A binder for this site on bacterial thymidylate kinase faces a mixed chemical problem: greasy and aromatic side chains lie among charged ones and exposed backbone, so covering the former risks burying the latter without partners. All structures and binding outcomes here are computed predictions, not measurements.

The target sequence: MFITFEGSDGSGKTTQIRLLEDYLRKNGQDVQLTREPGGTDIGERIRQVLLDMEHEKMHARTETLLFNAARAQLIEQEIRPALSEGKVVLCDRFADSTVAYQGYGREQDIEELKRLISFATGGLGPDLTFYLRLPPEEGLRRKLADYQNRLDVQGLAFYRRVEAGYHEMIAQEPERWVVINAGRSLEEVHQEVVRAVQDKLTALAPSR

The starting 70-residue minibinder: EDPVLERFLESFVAFVRRMRARRRRAAASGDDDDDDDAEEREVYGRYINLFPAFMDDNSGSIFERVLRRL

The predicted pose of the binder on its target:
């Protein structure tokens, strides 16, 4: 089973992935944990190129192709073999991040981007995706918006497009996505994640 | 800490300082240069688009780290 996690900065995503990993291992599942970009030696070198701001003017198409190149390597080297061995794969961000950030955020053609992603993944997609959303008008979301405003940059429109992109993707695939209120306690969020994973594991199990 | 993250943060701080200095000069002269604004948005967009690669729930947001260095 392939599970991905998406969410905003400060949503507790990394913590929830670790809590789920520990739960699954204690319950007899073989778990592979990975992330994007990176996750392989080739992917890590690609990550270093992406993050080298000596090339401050890297074109948005170049950026997108590099993310997808790292993804193709991760899929074939790590994810596909782990799934074929019956492991549960947990991935910290995946192709949905590309649609949200490089697509909606950078205003690239969504349909072309989806075709590129399909090529990079070989058609492999997650069975279950958690979106950890910070509550509106509550302390954490207002604090992040205040930080962005204090930098006095016109990037708030970027993050609004990213958020709208996630909402659109969720509306298009409501059975794959589970929207989590990340403003709740870490334990409450963890129990909700576990419930959804257990339900999915039961639904995917061979008929007995 | 991650050396790549540290260089990224330093670069972003330098960019924010350049942007603020340019905007102070534009305000003082009364000139508004739309080409400079568009270029700044593109560079800013690149920095922000890369934040997911460095997110760490335990050490605070990238925005907070940048603000503390300004």
């Amino acid at each position: 089973m392939f599970i991905t996690f998406e969410g905003s900065d400060g949503s507790g995503k990394t913590t929830q992935i670790r809590l789920l990993e520990d739960y699954l291992r204690k319950n007899g599942q073989d778990v592979q944990l990975t992330r994007e970009p990176g996750g392989t030696d080739i992917g890590e070198r690609i990550r270093q190129v992406l993050l080298d701001m000596e090339h401050e003017k890297m074109h948005a198409r170049t950026e997108t192709l590099l993310f997808n190149a790292a993804r193709a390597q991760l899929i074939e080297q790590e994810i596909r073999p782990a799934l074929s061995e019956g492991k549960v794969v947990l991935c910290d961000r995946f192709a949905d991040s590309t649609v949200a950030y490089q697509g909606y955020g950078r205003e690239q053609d969504i349909e072309e981007l989806k075709r590129l992603i399909s090529f990079a993944t070989g058609g492999l997609g997650p069975d279950l995706t958690f979106y950890l959303r910070l509550p509106p008008e509550e302390g954490l979301r207002r604090k992040l918006a205040d930080y962005q405003n204090r930098l006095d940059v016109q990037g708030l429109a970027f993050y609004r497009r990213v958020e709208a992109g996630y909402h659109e993707m969720i509306a298009q695939e409501p059975e794959r996505w589970v929207v989590i209120n990340a403003g709740r306690s870490l334990e409450e969020v963890h129990q909700e994640v576990v419930r959804a994973v257990q339900d999915k594991l039961t639904a995917l199990a061979p008929s007995r | 800490e991650d050396p790549v993250l540290e260089r990224f943060l330093e670069s972003f701080v330098a960019f924010v300082r350049r942007m603020r200095a340019r905007r102070r000069r534009a305000a003082a002269s009364g000139d508004d240069d739309d080409d400079d604004d568009a270029e700044e948005r593109e560079v800013y967009g690149r920095y922000i688009n890369l934040f997911p690669a460095f997110m760490d729930d335990n050490s605070g947001s990238i925005f907070e780290r940048v603000l503390r260095r300004l």

Each variant is built on the running best and compared with it. Mutations are always in the binder, and the target's residues are identified as such.

Q: V4 touches target L51, I48 in helix 2 meets target F158 and Y159, and loop residue G60 has no stable partner. Does V4L+I48L+G60D weaken predicted binding?

A: No, it strengthens it in the prediction, and all three mutations carry forward. L4 adds target Q48, while L48 adds target G155 and a backbone hydrogen bond to Y159. D60 stays free, so the leucines probably account for the gain.

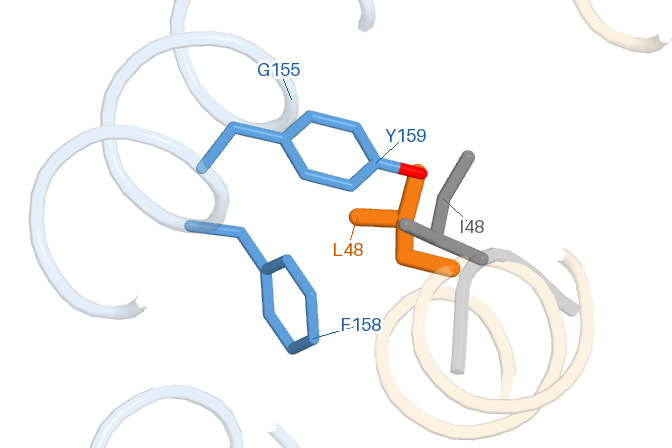
I48L beside target G155, F158 and Y159, with the old side chain gray, the new one orange and target residues blue. Only one of the repeated predictions is pictured each time, with dashes for its possible hydrogen bonds; some don't hold up in repeat predictions, and the text doesn't count them.

Q: N49 in helix 2 hydrogen-bonds to target E63 and Q102, R20 grazes target N149, and L70 is unengaged. Is predicted binding enhanced by R20T+N49I+L70F?

A: No, it is essentially unaltered, and the running best stands. I49 lies against target E63, F67, Y101, Q102, R106 and F158, so broader packing may offset the lost hydrogen bonds.

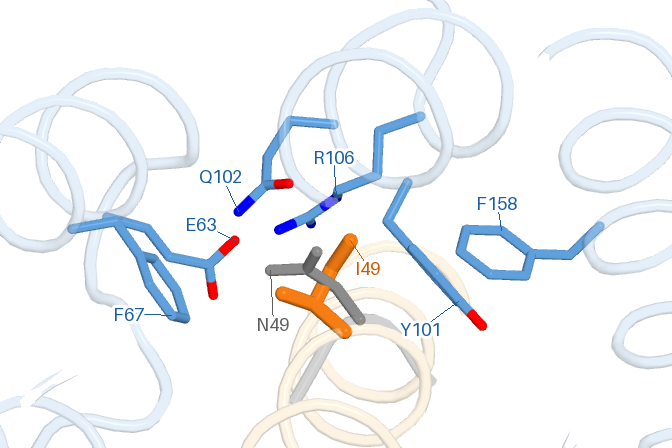
N49I among target E63, F67, Y101 and Q102.

Q: N49 has those same hydrogen bonds, while in helix 3 the F63 backbone bonds to target D9 and E64 pairs with target K143. Would you expect N49F+F63Y+E64D to give a stronger or weaker binder?

A: Weaker, by prediction, so it is dropped. F49 meets target E63, F67, Y101 and Q102, Y63 trades target D9 for Y159, and D64 loses the salt bridge. The missing polar bonds or the bulk at 49 could be responsible.

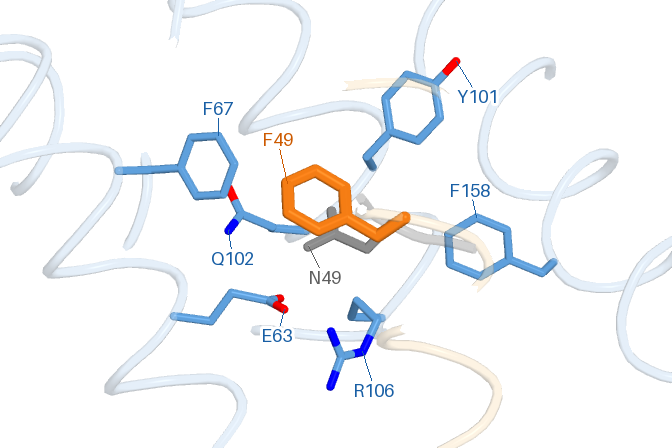
N49F among target E63, F67, Y101 and Q102.

Q: R23 lies against target R150, E42 pairs with target R106, L48 contacts target G155, F158 and Y159, and M55 touches target T14. Going by predicted binding, is R23T+E42Y+L48W+M55D something I'd regret ordering?

A: Probably; modelled binding gets far worse, and the variant is discarded. No reliable bound arrangement emerges, so contacts cannot explain the result. Tryptophan may simply be too large for position 48.

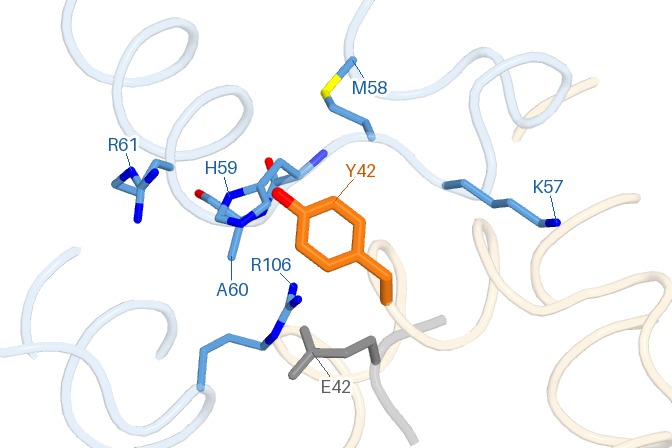
E42Y laid onto the earlier design's pose, near target H59, A60 and R106.

Q: M19 touches target L151, A53 at the end of helix 2 touches target P37 and L51, and L67 touches target K143. With M19R+A53F+L67F, is the binder predicted to become less sticky?

A: No, it is modelled as stickier and becomes the running best. F53 reaches target P37, F67, R93 and S97, plausibly filling space that alanine leaves empty. R19 hydrogen-bonds to target Q154 and may also contribute, while binder F67 finds no lasting partner.

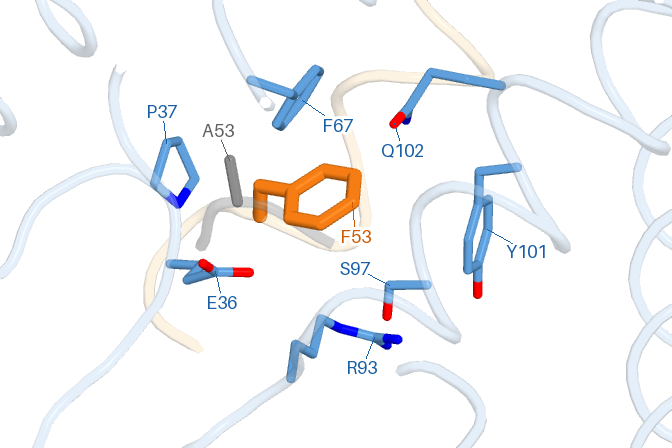
A53F among target P37, F67, R93 and S97.

Q: Y44 rests on target L151, Q154 and G155, F51 grazes target Y159, and F53 occupies the pocket just described. Does Y44H+F51Y+F53H weaken predicted binding?

A: Yes, it does, and the running best stays. H44 makes only glancing contacts, Y51 brushes target D9, and H53 loses target P37 and a backbone bond to R47. Smaller, more polar histidine probably fills both aromatic positions less well.

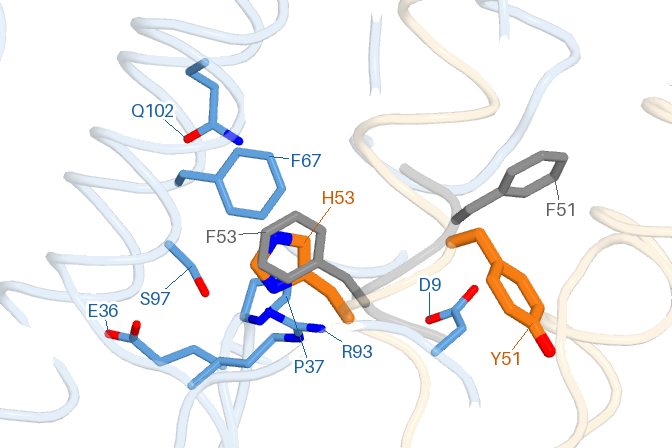
F53H and F51Y with target D9, P37, F67 and R93.

Q: E42 pairs with target R106, N49 bonds to target E63 and Q102, binder L50 contacts target L50, L51 and F67, and P52 meets target R93 and Y101. Is predicted binding enhanced by E42Y+N49A+L50Y+P52L?

A: No, it is diminished, and nothing is kept. Y42 gains bonds to the target backbone and L52 adds target D9 and Y159, but A49 loses its hydrogen bonds. Y50 bonds to target E63 while binder R46 loses its salt bridge there, suggesting competition for that carboxylate.

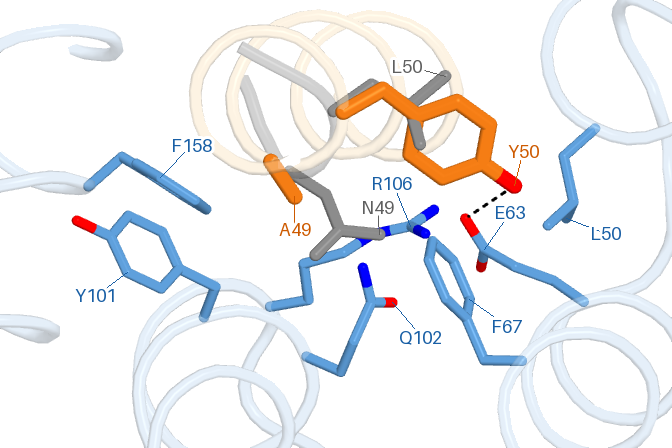
L50Y and N49A with target L50, E63, F67 and Q102.

Q: F8 touches target M53, G45 skims target R106 and F158, and R46 bonds to target E63 and the backbone of target L50, D52 and H55. Would you expect F8Y+G45K+R46W to give a stronger or weaker binder?

A: Neither; the prediction is comparable, so the running best remains. Y8 keeps its partner, and W46 gives up arginine's bonds to lie against target M53, H55 and E56. K45 gains packing and a salt bridge to target E107, which may compensate.

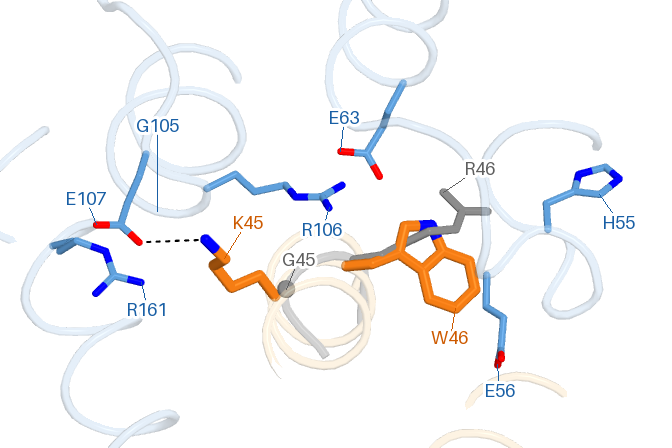
R46W and G45K with target H55, E56, R106 and E107.

Q: Y47 in helix 2 touches target M53 and hydrogen-bonds to target E56, F51 grazes target Y159, and binder F67 is unengaged. Going by predicted binding, would I regret ordering Y47M+F51E+F67L?

A: Probably; computed binding gets far worse, and the variant is dropped. L67 reaches target Y147, but M47 disengages, and nearby salt bridges to target E56 and K57 vanish. E51 bonds to target Y159 yet sits near target D9, so repulsion may compound the loss of tyrosine.

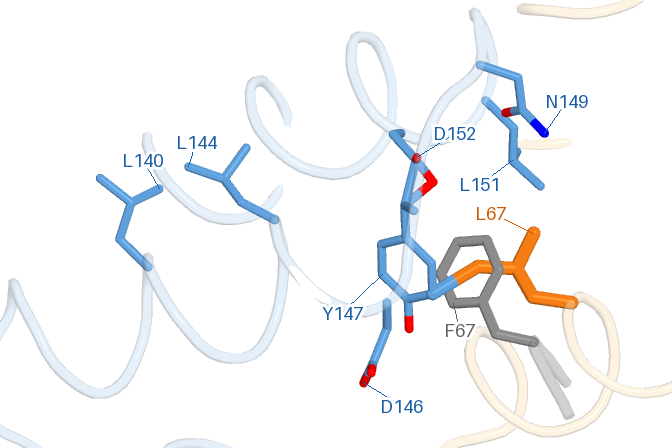
F67L near target L144, Y147 and L151.

Q: E39 pairs with target K57, V43 and Y47 meet target E56, and binder L50 sits against target L50, L51 and F67. With E39R+V43R+Y47A+L50N, is the binder predicted to become less sticky?

A: Yes, far less sticky in the model, so it is set aside. R39 loses the salt bridge, R43 and A47 hardly reach the target, and N50 bonds to the target L50 backbone but leaves target F67. Helix 2 probably suffers from losing charge pairing and hydrophobic cover together.

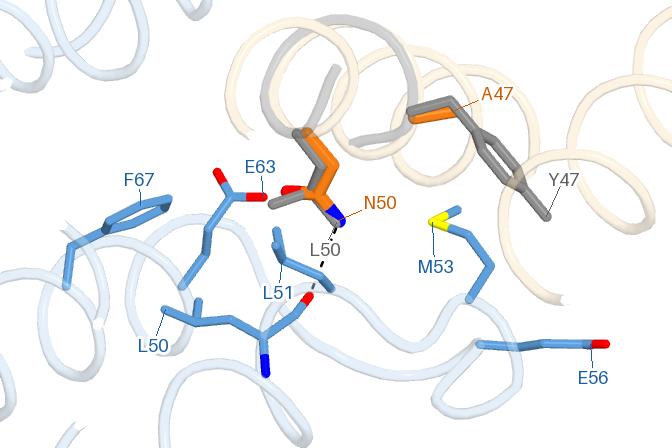
L50N and Y47A with target L50, L51, M53 and E56.

Q: N49 bonds to target E63 and Q102, F51 skims target Y159, and P52 meets target R93 and Y101. Does N49T+F51L+P52A weaken predicted binding?

A: No, it strengthens it in the model, giving a new running best. T49 touches target Q102 and hydrogen-bonds to target R106, A52 keeps proline's contacts, and binder L51 has no stable partner. Y44 also gains a bond to target D152. Smaller side chains may let the helix settle, though the contacts single out no cause.

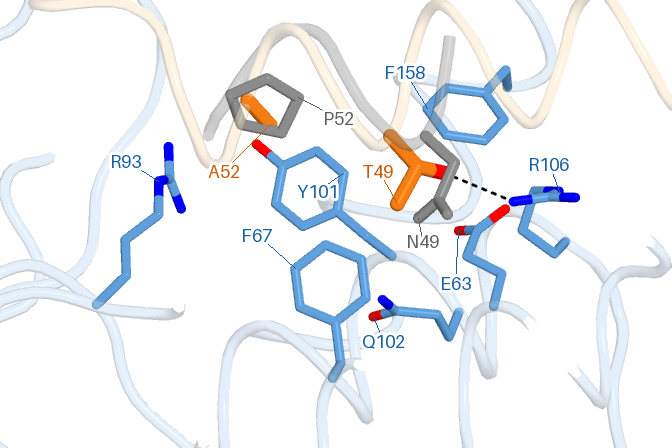
N49T and P52A with target R93, Y101, Q102 and R106.

Q: R46 bonds to the backbone of target L50, D52 and H55, L48 contacts target F158 and Y159, and A52 meets target R93 and Y101. Is predicted binding enhanced by R46W+L48M+A52Q?

A: No, it is greatly diminished, and the running best holds. M48 keeps leucine's partners, but W46 loses its bonds and Q52 loses the backbone bond to target R93. Since R46W is tolerated alongside F8Y+G45K, crowding at 52 or the lack of compensation from K45 may matter.

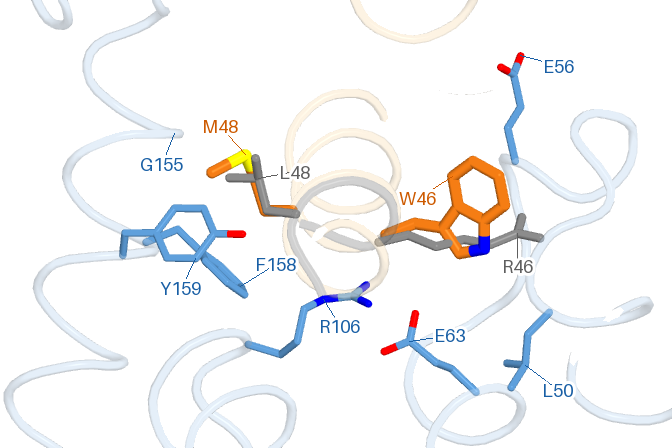
R46W and L48M with target L50, E56, F158 and Y159.

Q: E42 pairs with target R106, G45 skims target R106 and F158, loop residue M55 is unengaged, and F63 contacts target D9, Y147, L151 and Y159. Would you expect E42Y+G45D+M55P+F63M to give a stronger or weaker binder?

A: Stronger, by prediction, and all four carry forward. Y42 hydrogen-bonds to target H59 and the A60 backbone, while D45 bonds to target Q154 and pairs with target R161. P55 makes glancing contacts, and M63 keeps target L151 and bonds through its backbone to target D9. The new polar links probably help, though E42Y also appears in two losing variants.

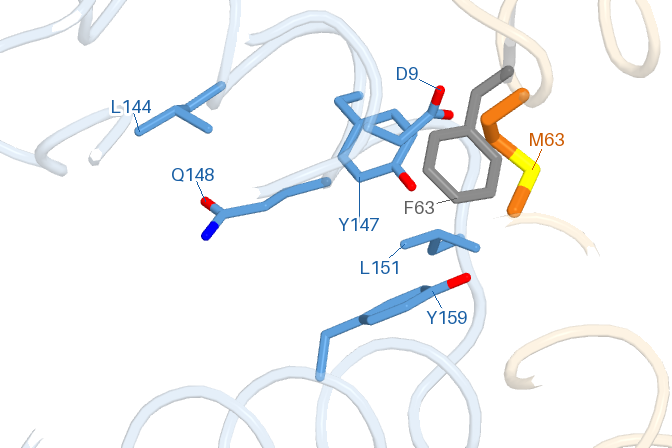
F63M with target D9, Y147, L151 and Y159.

Q: R18 and Y47 both bond to target E56, R41 meets target Q154, and binder L51 now touches target D9. Going by predicted binding, is R18M+R41A+Y47I+L51F an order I'd regret?

A: Probably; modelled binding gets worse, so it is not kept. A41 retains its backbone bond, I47 still touches target M53, and F51 only brushes the target. Losing both bonds to target E56 is a plausible cause.

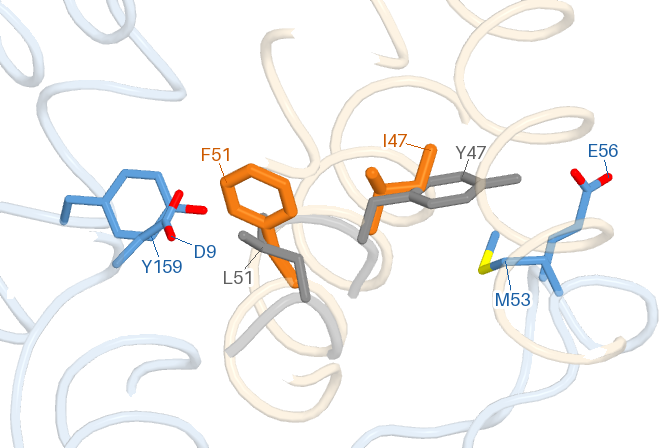
Y47I and L51F with target D9, M53, E56 and Y159.

Q: Y42 bonds to target H59 and A60, V43 touches target E56, and F53 fills the pocket by target P37 and F67. With Y42F+V43T+F53L, is the binder predicted to become less sticky?

A: Yes, it is modelled as less sticky, and the running best stands. F42 lacks the hydroxyl for those bonds, T43 disengages, and L53 loses target P37, R93 and S97. Both the hydroxyl at 42 and the ring at 53 probably matter.

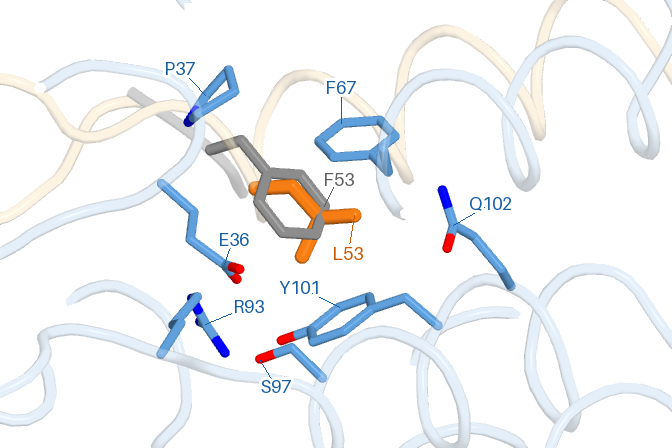
F53L among target P37, F67, R93, S97 and Y101.

The overall best is the design completed by E42Y+G45D+M55P+F63M. It is predicted to bind far better than the start, with a confidently modelled interface.

Its sequence: EDPLLERFLESFVAFVRRRRARRRRAAASGDDDDDDDAEERYVYDRYLTLLAFFPDDNSDSIMERVFRRL

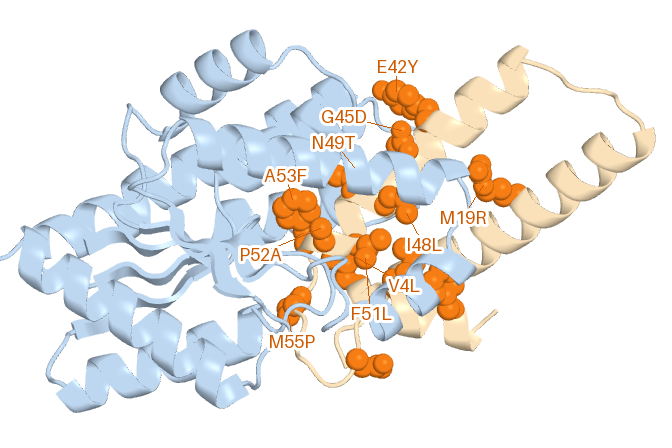
The final complex, with the target pale blue, the binder pale orange and side chains that differ from the start as orange spheres.

Because mutations always come in groups, preferences at single positions remain inferences. The predictions favor an interface carried by helix 2, with F53 in the pocket formed by target P37, F67, R93, S97 and Y101, L48 against target F158 and Y159, and binder L50 against target L51 and F67. Around this core they favor side chains that both pack and make polar bonds: Y42 at target H59, Y44 at target D152, Y47 at target M53 and E56, and D45 near target R161. R46 suits the target's exposed backbone and E63, although it is replaceable in one setting.

The predictions also favor compact residues at 49 and 52, such as threonine and alanine. They count against removing Y47, replacing F53 with histidine or leucine, putting polar groups at 50, placing an acid at 51 beside target D9, and introducing aromatic bulk at 48 or 49 or long side chains at 52.